# Substitutions in an antibody Fv directed at a Claviceps cyanovirin-N domain

The target is a cyanovirin-N domain-containing protein from Claviceps, possibly represented here by a single domain. Its site consists mainly of helices and loops, with hydrophobic side chains interspersed among charged ones.

Target sequence: MYALSLLALLLPLVAADTHNWCTCKSWTKGGDWGVNQQLSYFVCVVDYKGVAKFNPHNHLCERLDGFQFDGDTWEGHCKAAGMGYFPIKPDGTMDISGYPLRVDAALGSC

Starting Fv: VH: QITLKESGPTLVKPTQTLTLTCTFSGFSFDDVVVRVSWIRQPPGKALEWLALIYANGDTINNPSLKSRLTVTKDTSKNQVVLTMTNMDPVDTATYYCARSLIFLLFDYWGQGTLVTVSS VL: DIQMTQSPSSLSTSVGDRVTITCRASQGIRGGLAWYQQKPGKAPKLLIYEASTLQSGVASRFSGSGSGTDFTFTISSLQPEDVATYFCQQYPGFTATFGQGTKLEIK

The predicted pose of the binder on its target:
């Protein structure tokens, strides 16, 4: 345990900026910033199919084996999808029965 | 440099099926947040959006044409394919493929291909 | 479904003049409106999105304004190269819908 801690201190310059899970936050005029579960689900299923899976219990997009999130790339997906996205049905497909949802701003949080 | 190019037949007979291929470069479904759409413009008329495809292969079709349209992709070839059944002379138009980073906001367009439907 | 009504359908004016084109949406689209320029035989070119944001590389004489249902596109000083058809487009709706276009010519 302590030797591992010292070894970690000796390797700080090779910091991986990768993550095991991510979520989208959003803001709409007149409201506060907060986690947007629907947007996070959409990005996870549509943009990260095959490399990540959405966890409905904690509302996080979680990596599958062999993948790690890049935080900036994830945030780019949140921002792009935030201008037009759909609810995801239980079978993992988009619910296109209504107008697309949109937010006024979005961020990634990993 | 981002480019898109439409290819396929320029003359189709009524009732036949149209297949158009959009080949693009400078981006990939694997690398960027991108959607690809098909849009058409009848001569002298307004543009009409036909369909959109996402990176996961899911599609949204214009409800007015929904049963006639199929859109598929081949990510390794940087291609999107439109199939439109039961062509009619009113379907004569220039067909474009276009990229969007936002749902239906089209920042790059192909040159378009004129498809004439006549006997 | 959201319908776009664009006016005028054509406009003929002089180099240096101010040009104004309007679009009206059949229901609220907040700021989700784009303006395109289309020259004969060419694909549309995106000029403005989110009602008022200039696309990269677009001349500053082009501008847009409006929110909700009523939108305006302006060329502050018409140049010879601006001869084209201009289209509005809404994108928050389920389908992208376009205005019929405004053909702009120089006297």
């Amino acid at each position: 345990m302590y030797a591992l801690s010292l070894l970690a201190l000796l390797l700080p310059l090779v910091a991986a900026d990768t993550h095991n899970w991510c979520t989208c936050k959003s803001w709409t005029k007149g409201g506060d910033w907060g986690v947007n579960q629907q947007l996070s689900y959409f990005v996870c299923v549509v943009d990260y199919k095959g490399v990540a899976k959405f966890n409905p219990h904690n509302h996080l997009c979680e990596r599958l084996d062999g993948f790690q999130f890049d935080g900036d790339t994830w945030e780019g997906h949140c921002k792009a999808a935030g201008m037009g996205y759909f609810p995801i049905k239980p079978d993992g497909t988009m619910d296109i029965s209504g107008y697309p949802l949109r937010v006024d701003a979005a961020l990634g949080s990993c | 440099q981002i480019t898109l190019k439409e290819s396929g037949p320029t003359l189709v007979k009524p009732t036949q099926t149209l297949t158009l291929t959009c080949t693009f470069s400078g981006f990939s479904f694997d690398d960027v947040v991108v959607r690809v759409s098909w849009i058409r413009q009848p001569p002298g008329k307004a543009l009409e959006w036909l369909a959109l495809i996402y990176a996961n292969g899911d599609t949204i079709n214009n409800p007015s044409l929904k049963s006639r349209l199929t859109v598929t992709k081949d990510t390794s070839k940087n291609q999107v394919v439109l199939t439109m059944t039961n062509m009619d002379p009113v379907d004569t138009a220039t067909y474009y493929c276009a990229r969007s980073l936002i749902f239906l906001l089209f920042d790059y367009w192909g040159q378009g291909t004129l498809v004439t439907v006549s006997s | 479904d959201i319908q776009m009504t664009q006016s005028p359908s054509s406009l003929s004016t002089s180099v240096g003049d101010r040009v104004t084109i309007t679009c009206r949406a059949s229901q609220g689209i907040r700021g989700g409106l784009a303006w395109y320029q289309q020259k004969p035989g060419k694909a549309p070119k995106l000029l403005i999105y989110e009602a008022s944001t200039l696309q990269s590389g677009v001349a500053s004489r082009f501008s847009g304004s409006g929110s909700g249902t009523d939108f305006t596109f302006t060329i502050s000083s018409l140049q010879p190269e601006d001869v084209a058809t201009y289209f509005c487009q809404q994108y928050p709706g389920f389908t992208a819908t376009f205005g019929q276009g405004t053909k702009l010519e120089i006297k």

All structures and binding effects described here are computed, not measured. Numbering runs sequentially along each chain; binder residues are marked VH or VL, and unmarked residues belong to the target.

## Trial 1: VH Arg35Lys and VL Pro92Tyr

VH Arg35 in CDR-H1 forms a salt bridge with Asp47, while VL Pro92 in CDR-L3 rests against Arg102. In the presence of VH Arg35Lys and VL Pro92Tyr, predicted binding appears greatly enhanced, and the variant becomes the running best.

The lysine holds no steady contact, but the tyrosine lies against Tyr99 and Arg102, and the VL Tyr91 backbone gains a hydrogen bond to Arg102. Aromatic packing plausibly outweighs the lost salt bridge, although neither substitution is tested alone.

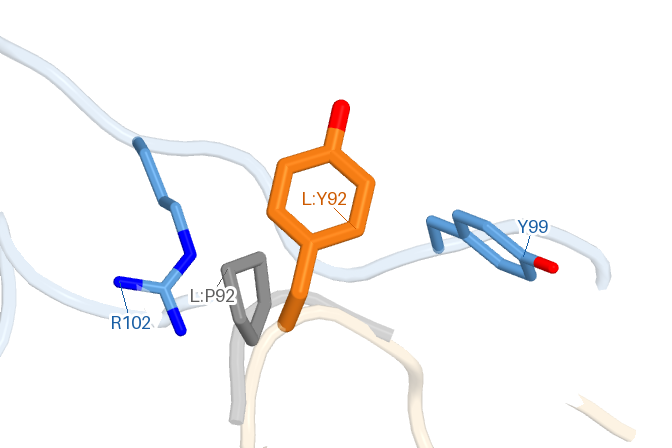
VL Pro92Tyr, with the old side chain gray, the new one orange, and target Tyr99 and Arg102 blue. In every panel, a dashed line is a polar contact in that particular model; only those that persist from model to model count as bonds in the text.

## Trial 2: VH Val33Ser and VL Gly93Phe

VH Val33 in CDR-H1 contacts His77, and VL Gly93 in CDR-L3 grazes Tyr99 and Pro100. It would seem that serine and phenylalanine, respectively, leave predicted affinity far lower, and both are discarded. No reliable complex emerges, so lost hydrophobic packing and crowding in CDR-L3 remain conjectures.

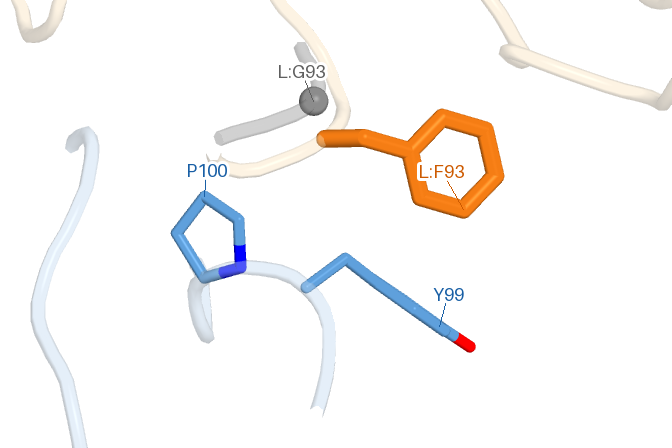
VL Gly93Phe beside Tyr99 and Pro100.

## Trial 3: VL Thr95Pro

VL Thr95 in CDR-L3 has no persistent target contact. Variant VL Thr95Pro has higher predicted affinity than the running best and replaces it. Proline makes no steady contact either, and the VL Tyr91 hydrogen bond disappears. The contacts do not explain the gain; proline may restrain the loop favorably.

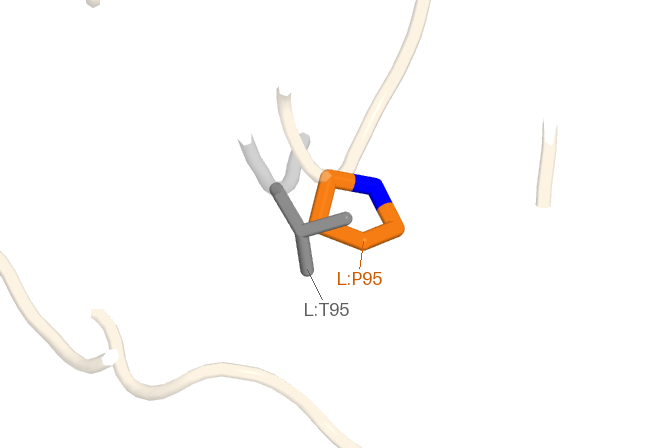
VL Thr95Pro, with no target residue near enough to draw.

## Trial 4: VL Phe94Leu

The neighboring VL Phe94 now leans on Pro100. Swapped into the running best, VL Phe94Leu boosts modelled binding and is retained. Leucine reaches Phe86 as well as Pro100, suggesting that a smaller, branched side chain fits this hydrophobic patch better than a flat ring.

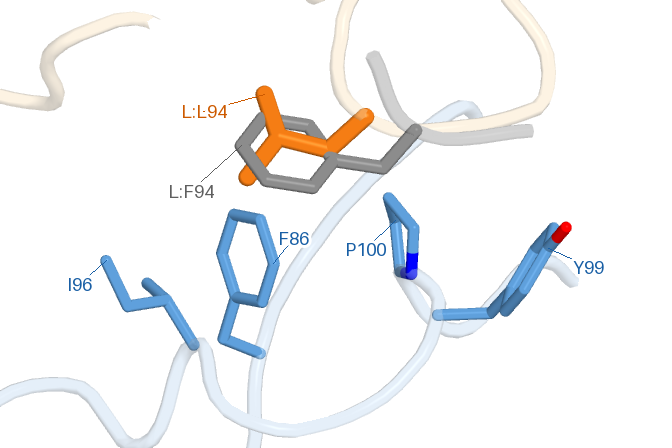
VL Phe94Leu among Phe86, Ile96, Tyr99 and Pro100.

## Trial 5: VL Gly32Tyr and VL Gly93Tyr

VL Gly32 in CDR-L1 brushes Arg102, as VL Gly93 does Tyr99 and Pro100. Replacing both with tyrosine pushes predicted binding downward, so the glycines stay.

VL Tyr32 meets Arg102 and VL Tyr93 meets Tyr99. However, Tyr99 loses its contact with framework VL Ile2 and its hydrogen bond with VL Gln27, while Arg102 loses packing from VL Arg30. The rings seem to displace established partners.

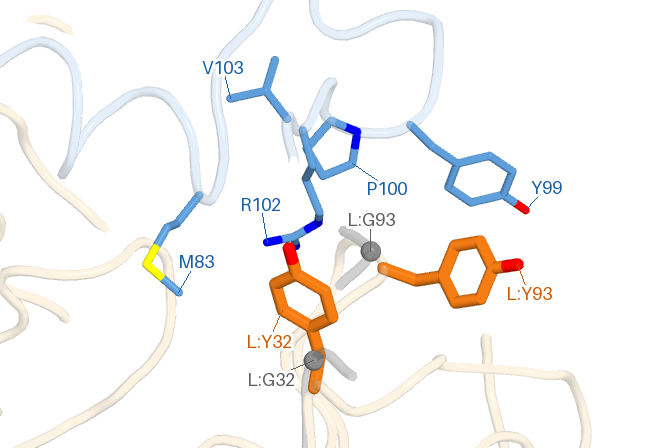
VL Gly32Tyr and VL Gly93Tyr with Met83, Tyr99, Pro100, Arg102 and Val103.

## Trial 6: VH Phe103Arg

VH Phe103 in CDR-H3 sits against Gly84, Phe86 and Pro100. Our model estimates that VH Phe103Arg sharply diminishes binding, and it is not adopted. The variant cannot be placed with confidence, but a charged group probably finds little compensation on this nonpolar surface.

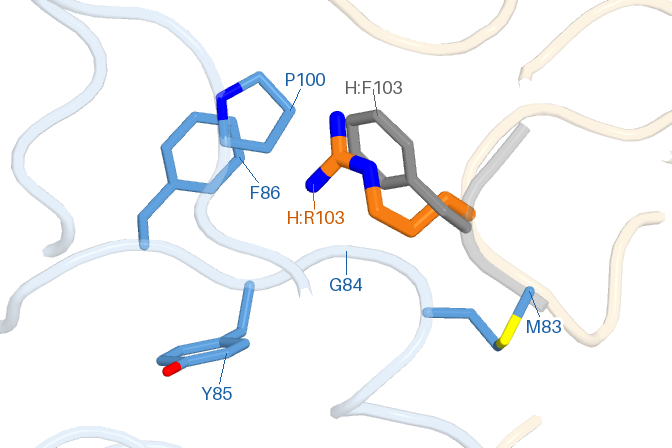
VH Phe103Arg near Met83, Gly84, Tyr85, Phe86 and Pro100.

## Trial 7: VH Phe103Ile and VL Arg30Lys

VH Phe103 covers that same patch, while VL Arg30 in CDR-L1 lies along Arg102 and forms a salt bridge with Asp104. With VH Phe103Ile and VL Arg30Lys present, predicted binding appears essentially unaffected, and the running best stands.

Isoleucine preserves the phenylalanine's contacts, whereas lysine has no steady partner. VH Val33 gains Ala80, and the backbones of VL Tyr91 and VL Tyr92 hydrogen-bond to Arg102. Meanwhile VH Asp58 leaves Met94, and VL Glu50 leaves Met83 and Arg102. These gains and losses may cancel.

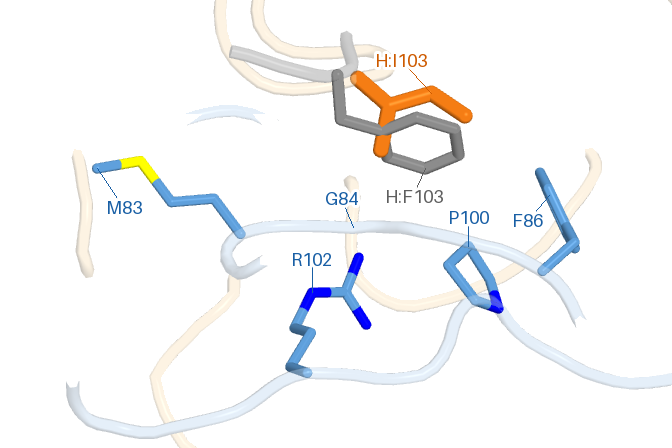
VH Phe103Ile near Gly84, Phe86 and Pro100.

## Trial 8: VH Val33Ile

VH Val33 touches His77 on a target helix. It would seem that VH Val33Ile leaves computed affinity higher, and it is carried forward. Isoleucine keeps His77 and adds Ala80, about a helical turn away, so its extra carbon probably fills a small gap.

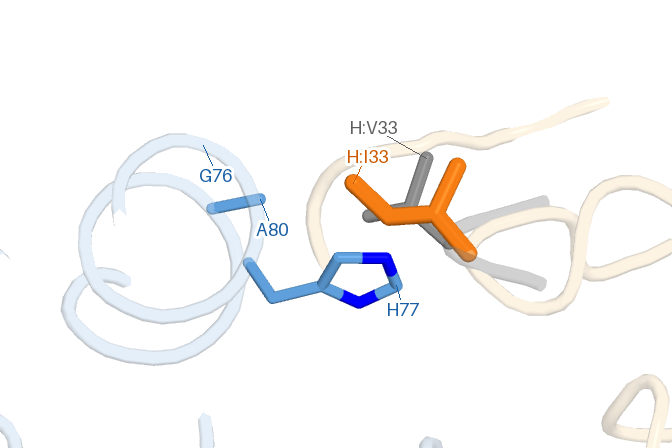
VH Val33Ile beside Gly76, His77 and Ala80.

## Trial 9: VL Gly32Ser

VL Gly32 makes only glancing contact with Arg102. Variant VL Gly32Ser has lower predicted affinity than the running best and is set aside. Serine hydrogen-bonds to Arg102, but VH Ile102 in CDR-H3 loses Ala80. Even a small side chain here may disturb how the Fv is seated.

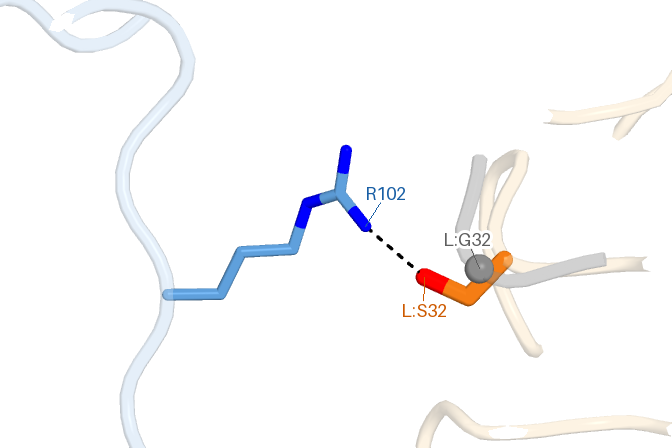
VL Gly32Ser beside Arg102.

## Trial 10: VL Gln27Ile

VL Gln27 in CDR-L1 both hydrogen-bonds to Tyr99 and packs against it. Introduced into the running best, VL Gln27Ile does not appreciably alter predicted binding and is not kept. Isoleucine maintains the packing alone, which suggests that the hydrogen bond is replaceable.

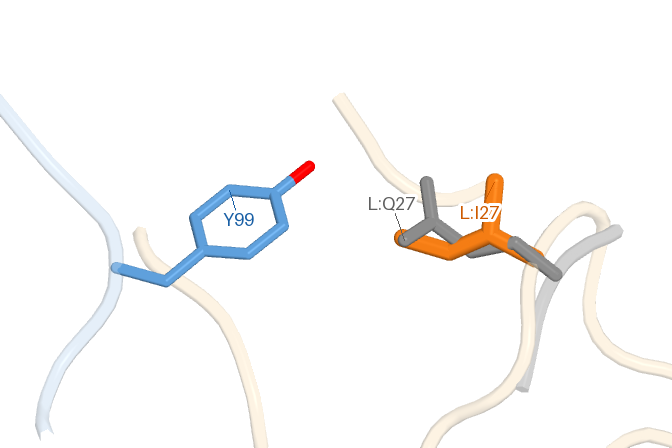
VL Gln27Ile beside Tyr99.

## Trial 11: VH Ile60Asp and VH Leu101Val

VH Ile60 in CDR-H2 nestles among Phe86, Met94 and Ile96, while VH Leu101 in CDR-H3 skims Ala80. Together, VH Ile60Asp and VH Leu101Val push expected binding steeply downward and are dropped. No dependable structure results. Burying a carboxylate among hydrophobic residues is a likely cost, though the valine may also contribute.

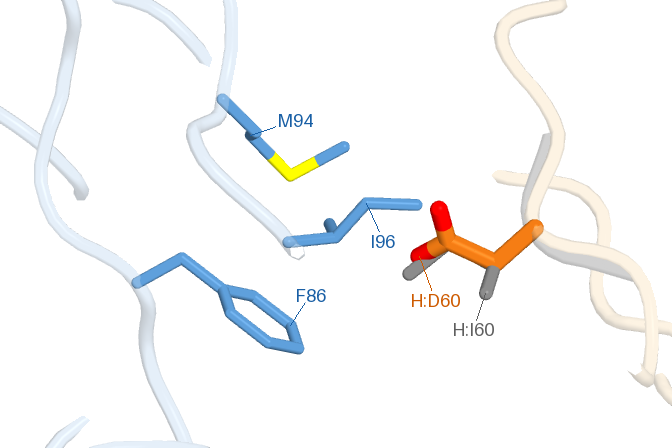
VH Ile60Asp, laid onto the earlier design's pose, with Phe86, Met94 and Ile96.

## Trial 12: VL Gly32Asp

VL Gly32 lies just within reach of Arg102. Our model estimates that VL Gly32Asp greatly diminishes binding, so glycine remains.

Aspartate packs and forms a salt bridge with Arg102, which also regains the VL Tyr91 hydrogen bond. Yet VL Glu50 loses Met83 and its own bridge to Arg102, and VH Ile102 loses Ala80. The new charge pair apparently supplants an existing one at the expense of packing.

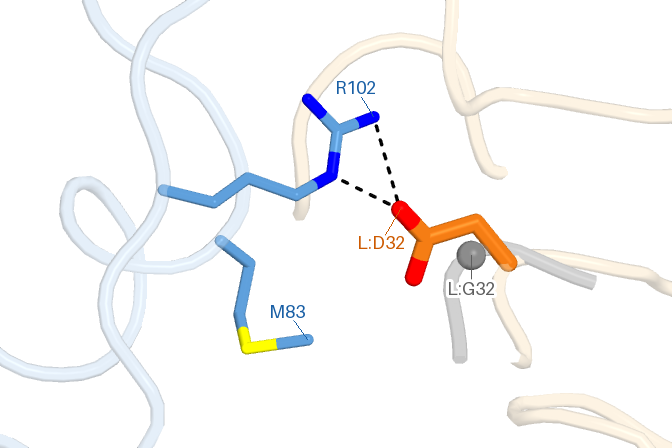
VL Gly32Asp with Met83 and Arg102.

## Trial 13: VL Glu50Arg

VL Glu50 in CDR-L2 rests on Met83 and pairs with Arg102. In the presence of VL Glu50Arg, modelled binding appears severely diminished, and the glutamate stays.

The new arginine only grazes Met83. Although the VL Tyr91 and VL Tyr92 backbones gain hydrogen bonds to Arg102, packing is lost between VH Ile102 and Ala80, VL Arg30 and Arg102, and VL Leu94 and Phe86. Reversing the charge beside Arg102 probably unsettles the wider interface.

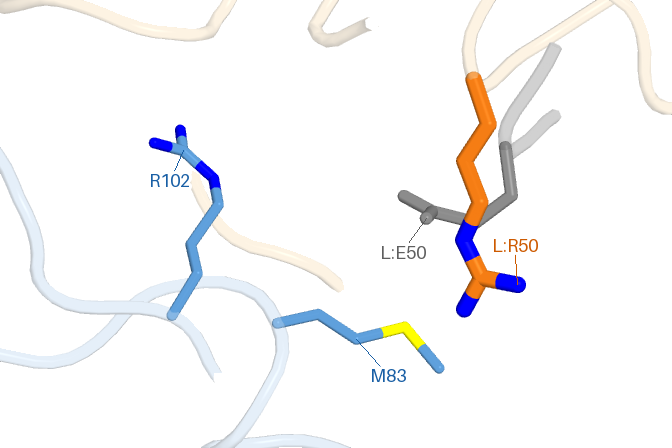
VL Glu50Arg with Met83 and Arg102.

## Trial 14: VL Glu50His and VL Tyr92Arg

VL Glu50 and VL Tyr92 both engage Arg102, and also touch Met83 and Tyr99, respectively. It would seem that VL Glu50His with VL Tyr92Arg leaves predicted affinity much lower; neither is retained.

Histidine merely brushes Met83 and Arg102, the new arginine scarcely reaches Pro100, and VL Arg30 loses its packing against Arg102. Removing both an acidic and an aromatic partner of Arg102 is the likely cause, though their shares cannot be separated.

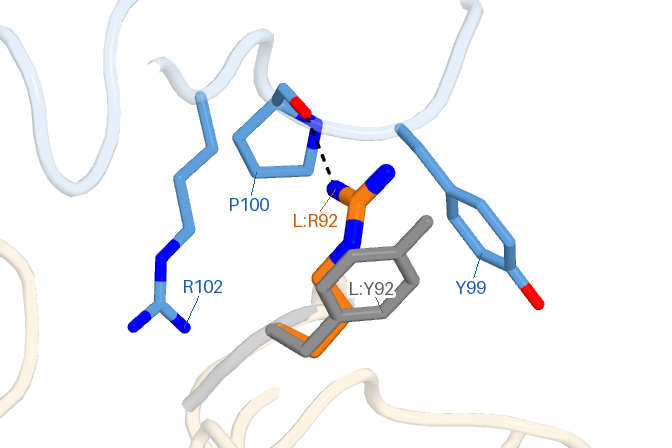
VL Tyr92Arg near Tyr99, Pro100 and Arg102.

## Trial 15: VL Gly93Tyr

VL Gly93, in light contact with Tyr99 and Pro100, now changes alone. Variant VL Gly93Tyr has lower computed affinity than the running best and is discarded. Its ring meets Tyr99, but the VL Gln27 hydrogen bond and VL Arg30 packing vanish, as in trial 5. Bulk here appears to disturb CDR-L1.

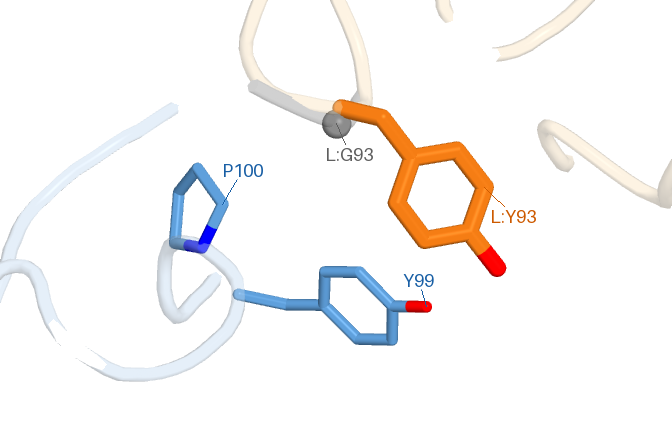
VL Gly93Tyr beside Tyr99 and Pro100.

## Trial 16: VH Ile60Glu and VL Arg30Lys

VH Ile60 contacts Phe86, Met94 and Ile96, and VL Arg30 spans Arg102 and Asp104. Swapped into the running best, VH Ile60Glu and VL Arg30Lys strongly impair predicted binding and are not kept. No trustworthy pose is obtained. Because the lysine is tolerated in trial 7, albeit alongside another substitution, suspicion falls mainly on the acid facing a hydrophobic patch.

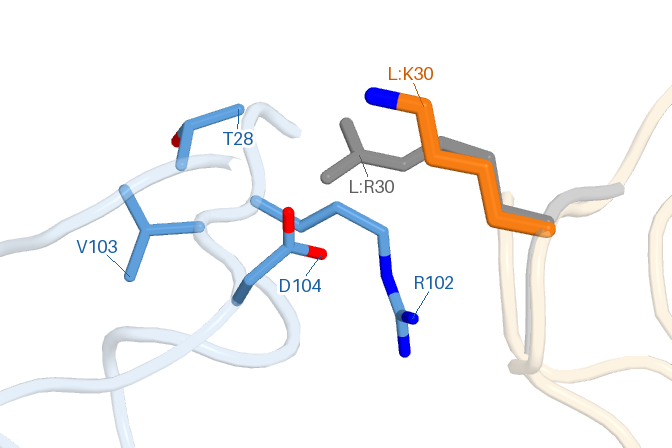
VL Arg30Lys, laid onto the earlier design's pose, with Thr28, Arg102, Val103 and Asp104.

## Trial 17: VL Gly31Trp

VL Gly31 in CDR-L1 lightly touches Arg102. VL Gly31Trp pushes predicted binding far downward, leaving the running best unchanged. Tryptophan finds no lasting contact, and VL Arg30 stops packing against Arg102. This hardly explains so large a decline; the loop may need glycine's small size or backbone freedom.

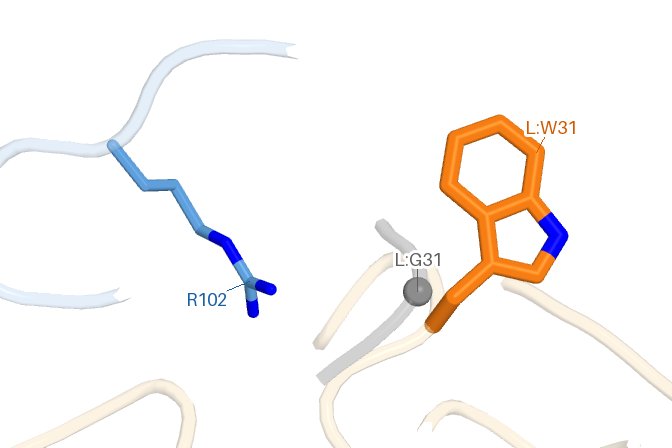
VL Gly31Trp beside Arg102.

## The resulting design and the target's preferences

The best design carries VH Arg35Lys, VH Val33Ile, VL Pro92Tyr, VL Phe94Leu and VL Thr95Pro. It is predicted to bind far better than the starting Fv, through a confidently modelled interface.

Final Fv: VH: QITLKESGPTLVKPTQTLTLTCTFSGFSFDDVIVKVSWIRQPPGKALEWLALIYANGDTINNPSLKSRLTVTKDTSKNQVVLTMTNMDPVDTATYYCARSLIFLLFDYWGQGTLVTVSS VL: DIQMTQSPSSLSTSVGDRVTITCRASQGIRGGLAWYQQKPGKAPKLLIYEASTLQSGVASRFSGSGSGTDFTFTISSLQPEDVATYFCQQYYGLPATFGQGTKLEIK

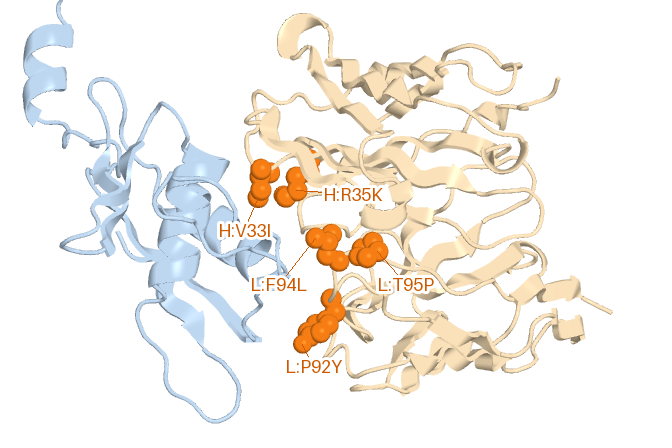
The final complex, with the target pale blue, the binder pale orange and side chains that differ from the start as orange spheres.

The predictions favor nonpolar side chains on the target's hydrophobic surface: VH Ile60 against Phe86, Met94 and Ile96; phenylalanine, or perhaps isoleucine, at VH 103 against Gly84, Phe86 and Pro100; VL Leu94 against Phe86; and VH Ile33 against His77 and Ala80. VH Tyr54 and VH Asn56 near Val46, and VH Ile102 on Ala80 and Met83, also carry the interface but are never varied.

Around Arg102, they favor an acid at VL 50 and an aromatic ring at VL 92, with VL Arg30 reaching Asp104. Proline suits VL 95, and VL 27 accepts glutamine or isoleucine. They disfavor acids at VH 60, arginine at VH 103 or VL 50, and every tested replacement of the glycines at VL 31, 32 and 93, even when it adds a hydrogen bond or salt bridge.